# Reviewing a minibinder against an SRPBCC domain-containing protein

An aspartate on a strand sets a negative charge beside the largely nonpolar center of this site. The target, an SRPBCC domain-containing protein from Micrococcaceae, was met by a 63-residue minibinder, mainly through the binder's second and third helices. All structures and binding outcomes here were computed, and none was measured.

Target sequence: MKSAVPAQTDDSTRPVHATLTFSATMPTSPFELWDAFADASLRAAWSVPEGDQMVYDQSQFFVGGRDGYRCGPKGNMNFDGRVEYLKIVPGQLLVHTDMVHSGGTPLSAALLTWSFVPAGHETRLDLTVQVTSFVGAAMIEGNRNGHGIALAQLAVFRH

Starting binder: SRIEELLDRLDKAPWPFRGQGRRILEEAEESGGKMDDEELERKLEKVLELYEEFERNVERARR

Here is the predicted structure of the unmutated complex.
Amino acid sequence: MKSAVPAQTDDSTRPVHATLTFSATMPTSPFELWDAFADASLRAAWSVPEGDQMVYDQSQFFVGGRDGYRCGPKGNMNFDGRVEYLKIVPGQLLVHTDMVHSGGTPLSAALLTWSFVPAGHETRLDLTVQVTSFVGAAMIEGNRNGHGIALAQLAVFRH
Amino acid sequence: SRIEELLDRLDKAPWPFRGQGRRILEEAEESGGKMDDEELERKLEKVLELYEEFERNVERARR
Repeated sequence: MKSAVPAQTDDSTRPVHATLTFSATMPTSPFELWDAFADASLRAAWSVPEGDQMVYDQSQFFVGGRDGYRCGPKGNMNFDGRVEYLKIVPGQLLVHTDMVHSGGTPLSAALLTWSFVPAGHETRLDLTVQVTSFVGAAMIEGNRNGHGIALAQLAVFRH
Repeated sequence: SRIEELLDRLDKAPWPFRGQGRRILEEAEESGGKMDDEELERKLEKVLELYEEFERNVERARR
């Protein structure tokens, strides 16, 4: 006989893991698209939806470099993130972390892999996000939404 | 209207939840009438519930 299932536990604080994948065709070459990632002010412009702001306190775009940023609604940027760059192959591959906090509370930690695949004069941009949420499954859905919007914005961003 | 209230509330949600309400509204507009107001309202309410659950979980984690 199987053991009885314990009383339903509150798993809102139990880590939740997901691997999210995205793919989009960008109407520019890999090196032109790369510029939108290498320049922090360009990254800030497409990475958050309208009405939000992203501001980098520091950005060090090289292997072992680190970003510190804040983001959220204009006038109330209550999220802060830290990035470490792990692998940079210009116009081809970018691998970095993203650790998100709010008010000192850790919300998520992720590893992001961006692949820039030539497709004629265009680029197929592939993103894989391996994310752990410390605040339940809703943060995973928030990650899905946020990266989806960012890629849609990037597709129409200066090309 | 209730839909306008839900959209206003969702428009004020922070990243990563911001924009979900507008994307659902765009889907409804592109449906050619296949998504009626009741279904639109239901989808918006579900997203708001996710956001509210997120806020509760963050508050619990701070304790």

Each mutant was made from, and compared with, the best design so far, called the reference.

## Pro16Val + Arg18Leu + Ala61Leu

Against the target, Pro16Val + Arg18Leu + Ala61Leu was predicted to perform far worse than the starting design. In helix 2, Arg18 had formed a salt bridge with target Asp52, and Pro16 had rested on target Gly142. The mutant could not be placed reliably. Leucine cannot pair with a carboxylate, a plausible cause, though not an isolated one.

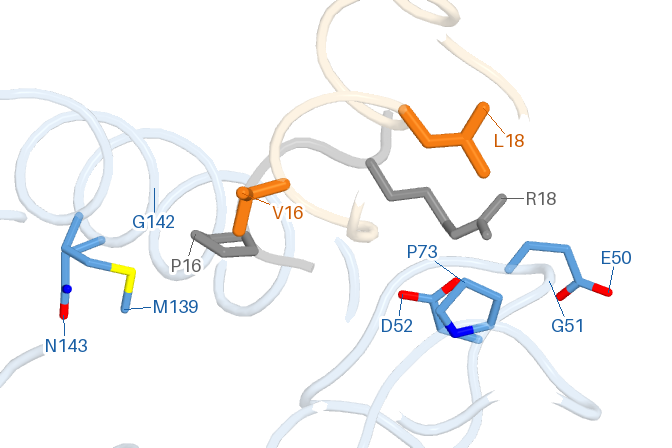
Arg18Leu and Pro16Val near target Asp52, Pro73 and Gly142, with old side chains gray, new ones orange and target residues blue. Here and below, any dashes link polar atoms that lie close in one sampled model; a bond that most other predictions lack is treated as absent in the text.

## Arg18Tyr + Phe54Tyr + Ala61Arg

With Arg18Tyr + Phe54Tyr + Ala61Arg, the binder was expected to bind far worse, and no dependable complex emerged. In helix 3, Phe54 had sat among target Phe79, Leu107, Val135 and Met139. A hydroxyl may have been costly in that greasy patch, as may the loss of the charge at binder position 18.

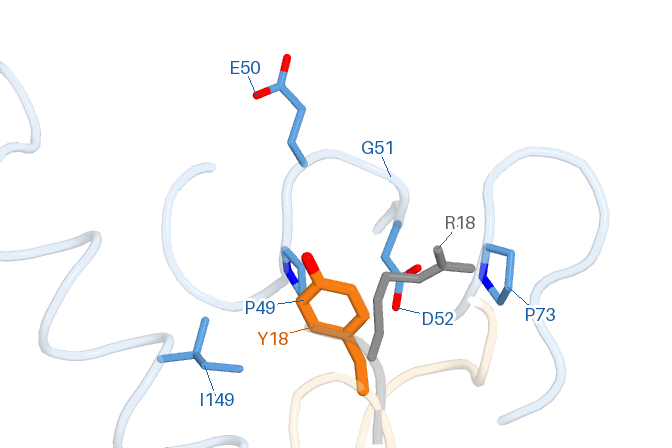
Arg18Tyr near target Pro49, Asp52 and Pro73.

## Arg18Gln + Gly19Leu + Arg23Gln

When Arg18Gln + Gly19Leu + Arg23Gln was introduced, the predicted complex was far weaker and its geometry uncertain. Helix 2 gave up the arginines that had met target Asp52 and Ile149, and gained bulk where Gly19 had only grazed that isoleucine. Lost charge or crowding could have been responsible.

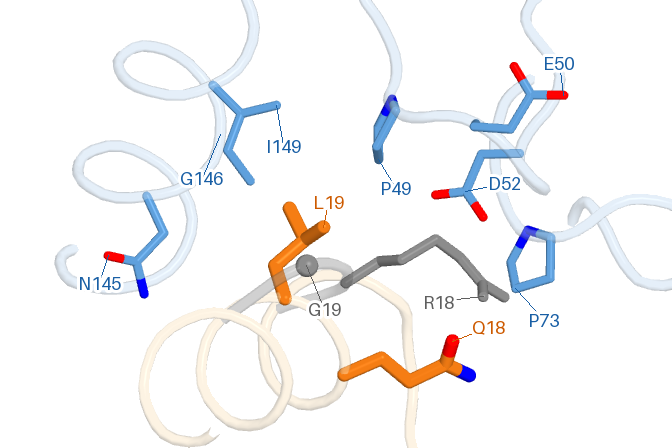
Arg18Gln and Gly19Leu near target Pro49, Asp52 and Ile149.

## Phe54Val

Phe54Val made predicted binding deteriorate sharply, leaving no trustworthy placement. Valine is nonpolar but short and branched, and probably could not span the patch between target Phe79 and Met139 as the ring had. Hydrophobicity alone appeared insufficient here.

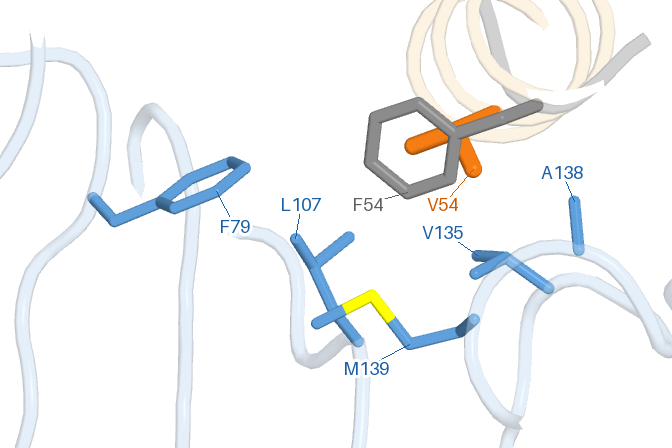
Phe54Val among target Phe79, Leu107, Val135 and Met139.

## Pro14Ser

Against the target, Pro14Ser was predicted to perform better, and it became the reference. In the loop before helix 2, proline had touched target Pro73 and Phe79, whereas serine kept only Pro73. Binder Arg60 also lost its salt bridge to target Asp10. These losses did not explain the gain, though a freer loop may have helped.

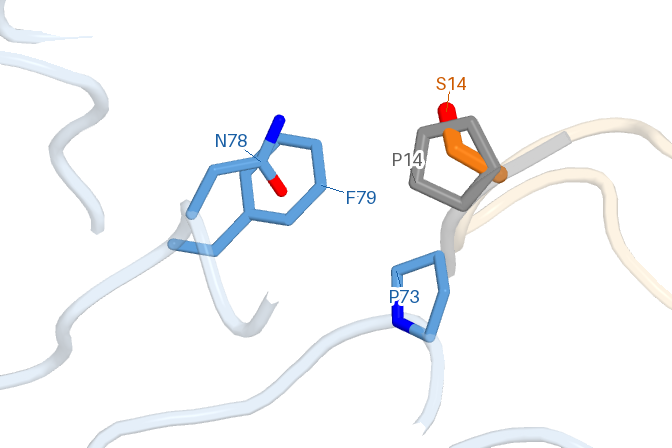
Pro14Ser beside target Pro73, Asn78 and Phe79.

## Leu50Gln + Glu53Tyr + Ala61His

With Leu50Gln + Glu53Tyr + Ala61His, the binder was expected to bind far worse, and its position was unresolved. In helix 3, Leu50 had leaned on target Ala138 and Glu141, with Glu53 also against that alanine. Polar glutamine may have covered this surface poorly, but the added rings could also have interfered.

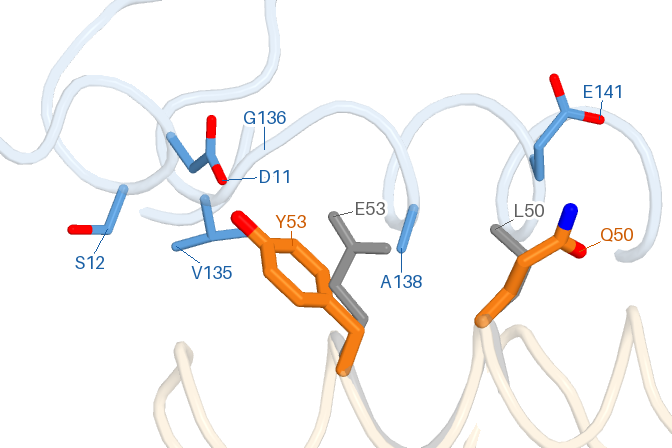
Leu50Gln and Glu53Tyr, laid onto the earlier design's pose, near target Ser12, Ala138 and Glu141.

## Gln20Glu + Leu25Ala + Arg62Lys

When Gln20Glu + Leu25Ala + Arg62Lys was introduced, the modelled complex was tighter, and all three edits were carried forward. At the end of helix 3, lysine preserved arginine's hydrogen bond to target Ser102 and also lay against that serine and target Thr105. In helix 2, Glu20 met target Asn145 as glutamine had, position 25 stayed out of steady contact, and Arg23 left target Ile149. Lysine's closer fit may have contributed, but it was not tested alone.

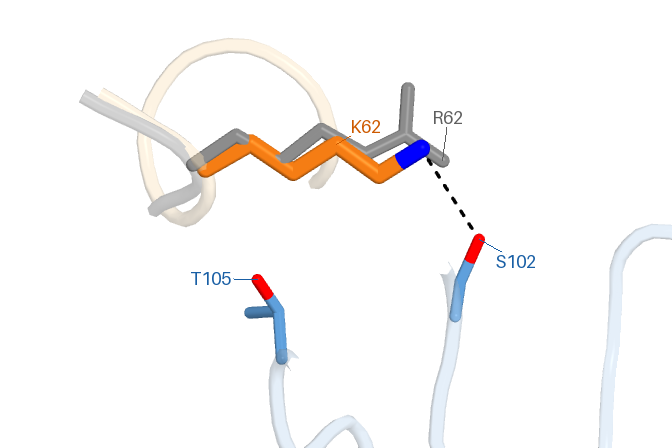
Arg62Lys beside target Ser102 and Thr105.

## Asp11Ala + Gly19Ala + Tyr51Gly

Asp11Ala + Gly19Ala + Tyr51Gly improved predicted binding and became the reference. Where glycine had only brushed target Ile149, the methyl of Ala19 met both target Pro49 and Ile149, a suitable nonpolar pairing. Binder Trp15 gained target Val48 and Pro49 while losing Cys71 and its backbone hydrogen bond to Asp52. Binder Ser14 shifted from target Pro73 to Phe79. Binder positions 11 and 51, in helices 1 and 3, made no lasting contact before or after, but could have acted through the fold.

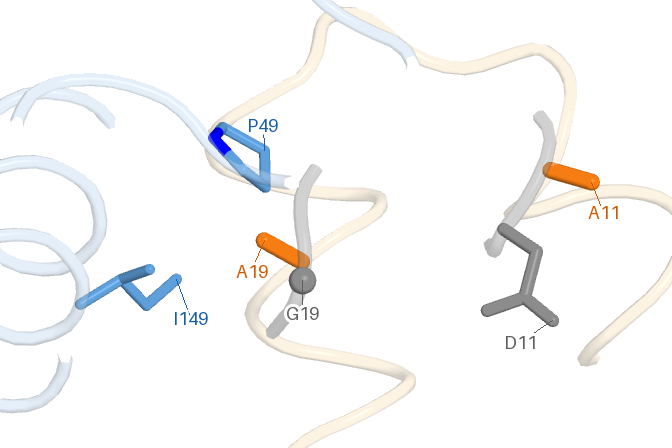
Gly19Ala and Asp11Ala, shown with target Pro49 and Ile149.

## Lys46Arg

Against the target, Lys46Arg was predicted to perform on par with the reference, and it was not kept. The swap preserved the charge at a helix 3 position where neither side chain steadily reached the target.

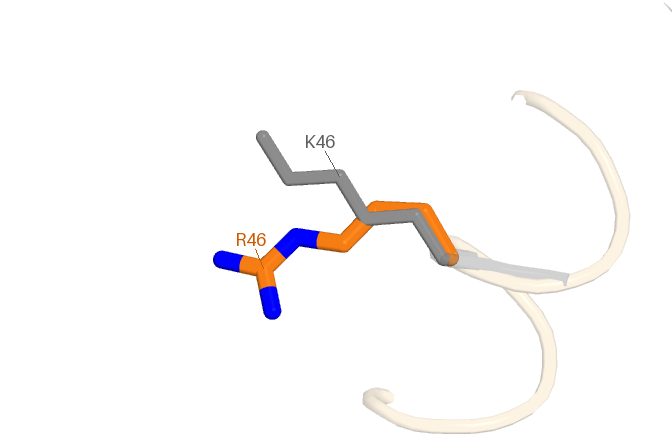
Lys46Arg, with no target residue close enough to be drawn.

## Phe17Asp + Ala19Val + Glu53Ala

With Phe17Asp + Ala19Val + Glu53Ala, the binder was expected to bind far worse. Phe17 in helix 2 had covered target Glu141 and Gly142. Aspartate hydrogen-bonded to target Asn145 but left the glycine and stayed beside the like-charged glutamate. Val19 retained alanine's partners, Ala53 lost target Ala138, and binder Trp15 left target Val48 and Pro49. Replacing the ring with an acid was a likely contributor.

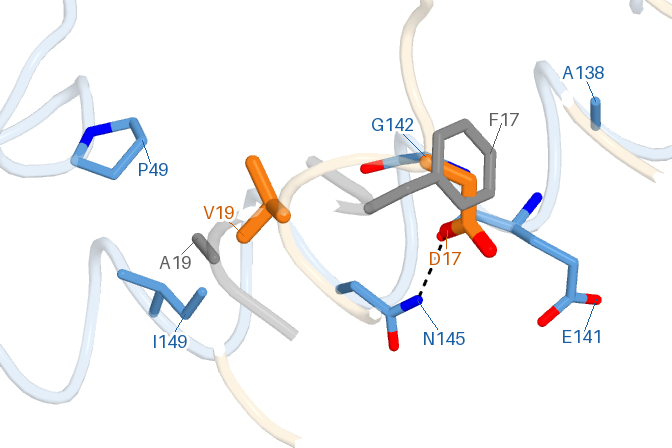
Phe17Asp and Ala19Val near target Pro49, Glu141, Gly142 and Asn145.

## Leu50Ile + Phe54Glu + Lys62Ala

When Leu50Ile + Phe54Glu + Lys62Ala was introduced, the predicted complex was far weaker, with no credible arrangement. Glutamate put a charge where Phe54 had met target Phe79, Ala138 and Met139, probably a heavy penalty. Reshaping Leu50 and removing the side chain bonded to target Ser102 may have added to it.

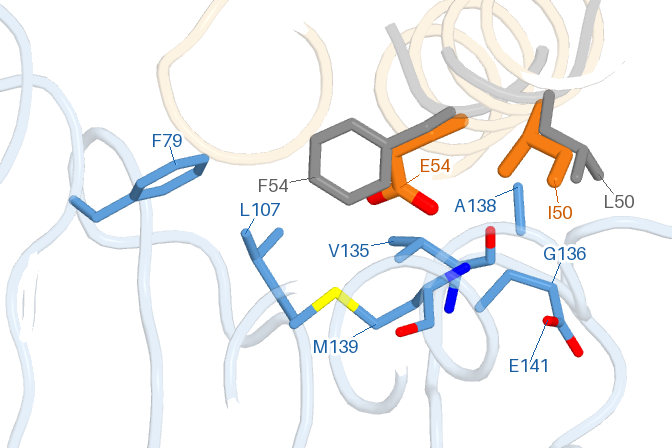
Phe54Glu and Leu50Ile, laid onto the earlier design's pose, near target Phe79, Ala138 and Met139.

## Lys62Phe

Lys62Phe made predicted binding deteriorate relative to the reference. The ring lay against target Ser102, Gly103 and Thr105 but could not reproduce lysine's hydrogen bond to the serine. This hydroxyl-bearing edge seemed to prefer a polar partner to broader nonpolar contact.

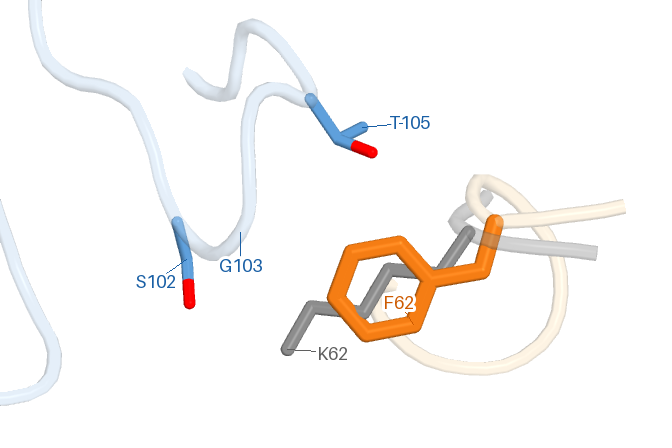
Lys62Phe beside target Ser102, Gly103 and Thr105.

## Pro16Asn + Ala19Tyr + Glu53Ile

Against the target, Pro16Asn + Ala19Tyr + Glu53Ile was predicted to perform far worse. Asn16 added a hydrogen bond to the backbone of target Gly142. Tyr19 left target Ile149 and bonded to target Asp52 and the Glu50 backbone, while Ile53 stayed on target Ala138. Binder Trp15 moved from target Val48 and Pro49 toward Met139, Gly142 and Asn143. The new bonds apparently did not repay this rearrangement of helix 2.

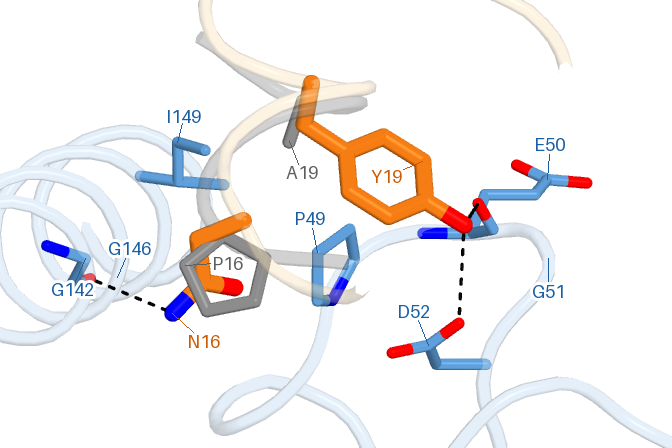
Ala19Tyr and Pro16Asn near target Glu50, Asp52 and Gly142.

## Asp36Ser

With Asp36Ser, the binder was expected to bind about equally well, so the reference stood. Neither residue at this loop position held a target contact, and the charge seemed dispensable.

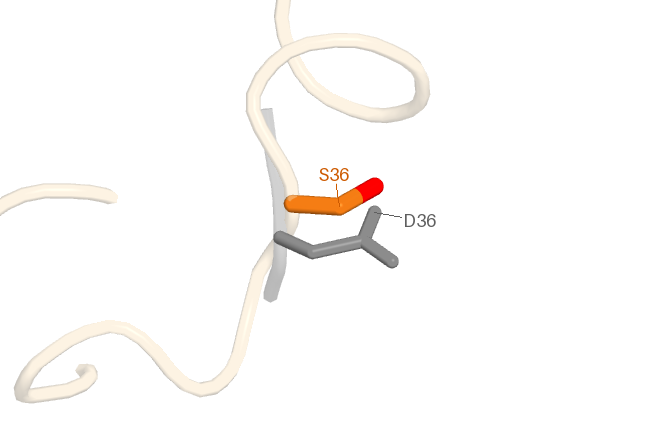
Asp36Ser, with no target residue near enough to be shown.

## Phe17Met

When Phe17Met was introduced, the modelled complex was far weaker. Methionine kept no steady contact where the ring had covered target Glu141 and Gly142. Binder Ser14 and Trp15 lost contacts too, although Glu20 gained a hydrogen bond to target Asn145. Glycine leaves a flat opening on a helix, which a rigid ring probably covered better than a flexible chain.

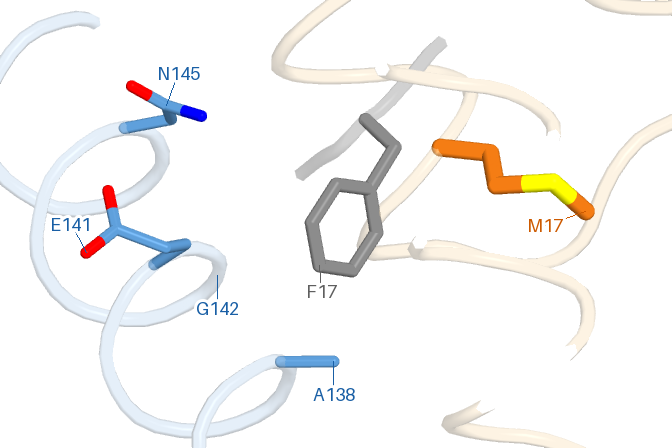
Phe17Met near target Glu141, Gly142 and Asn145.

## Phe17Tyr + Ala19Leu + Arg22Glu

Phe17Tyr + Ala19Leu + Arg22Glu caused a large drop in predicted binding. Tyr17 stayed over target Gly142 and bonded to the backbone of target Ala138, while Leu19 kept alanine's partners. However, binder Trp15 lost target Phe79, and binder Phe54 lost target Ala138. Added bulk may have unseated those rings. Reversing the charge of Arg22, which had skimmed target Glu50, was another possible cost.

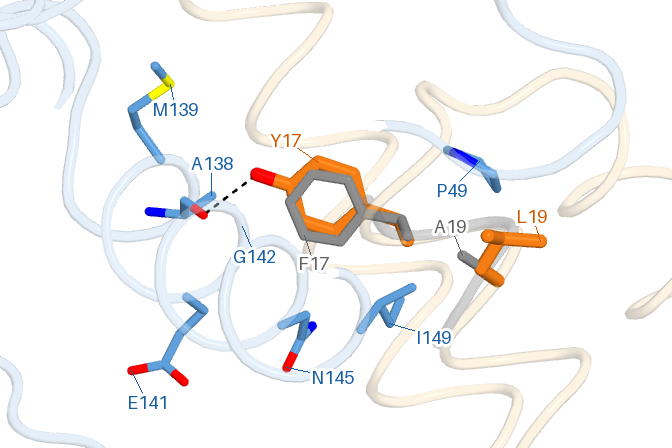
Phe17Tyr and Ala19Leu near target Pro49, Ala138, Gly142 and Ile149.

## Glu53Ile

Against the target, Glu53Ile was predicted to perform on par with the reference, and it was not adopted. Isoleucine kept the contact with target Ala138 and removed a negative charge near target Asp10, without evident benefit. This suggested that the loss with Pro16Asn + Ala19Tyr + Glu53Ile came mainly from the helix 2 edits.

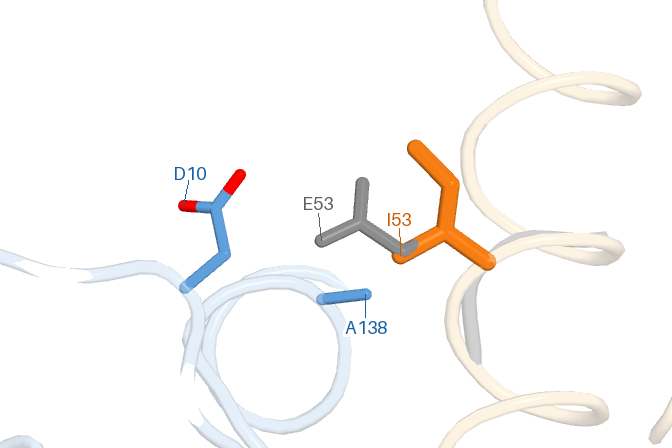
Glu53Ile near target Asp10 and Ala138.

## Pro16Gly + Arg18Gln + Glu20Met

With Pro16Gly + Arg18Gln + Glu20Met, the binder was expected to bind far worse. Gly16 lost proline's seat on target Gly142, and Gln18 offered nothing in place of the salt bridge to target Asp52. Met20 remained against target Asn145, while binder Trp15 left target Val48 and Pro49. Both the missing charge pair and a looser start to helix 2 were plausible causes.

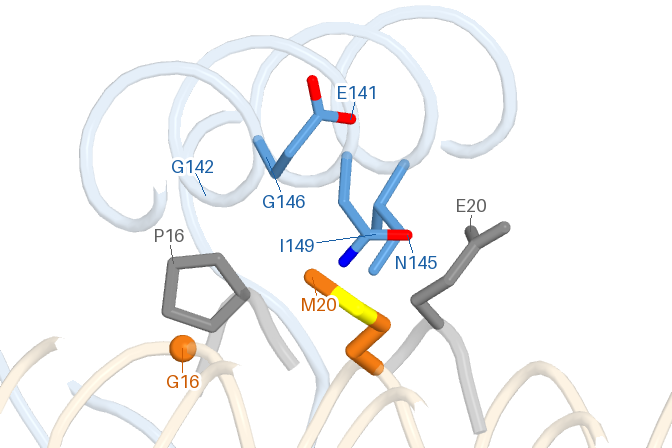
Glu20Met and Pro16Gly near target Gly142, Asn145 and Ile149.

## The resulting design

The best design combined Asp11Ala + Pro14Ser + Gly19Ala + Gln20Glu + Leu25Ala + Tyr51Gly + Arg62Lys. It was predicted to bind far better than the start, with a confidently modelled interface.

Final binder: SRIEELLDRLAKASWPFRAEGRRIAEEAEESGGKMDDEELERKLEKVLELGEEFERNVERAKR

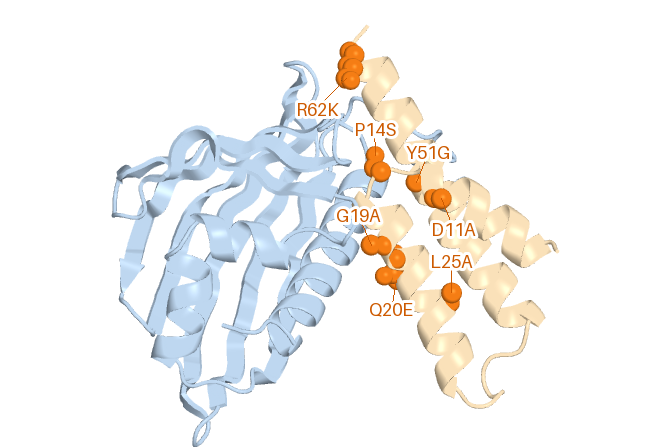
The whole final complex, with the target pale blue, the binder pale orange and side chains that differ from the start as orange spheres.

## What the predictions favored

The clearest preferences were for phenylalanine at binder position 17, over target Glu141 and Gly142, and at position 54, against target Phe79, Ala138 and Met139. Even the nonpolar replacements tried there did far worse. Binder position 62 favored a hydrogen-bond donor such as lysine, facing target Ser102, over a nonpolar ring.

Combined edits gave less direct support to binder Arg18 opposite target Asp52, Pro16 on target Gly142, Leu50 on target Ala138, and a small Ala19 between target Pro49 and Ile149. Serine was preferred to proline at binder position 14. Binder Trp15, Asn57 and Val58 also carried the interface, meeting target Phe79, Val135 and Leu107 respectively, but were never varied. Single swaps at binder positions 36, 46 and 53 changed little.

Overall, the predictions favored keeping both phenylalanines and the salt bridge, and avoiding polar groups on the nonpolar patch, bulk at binder position 19, and new hydrogen bonds gained at the expense of aromatic packing.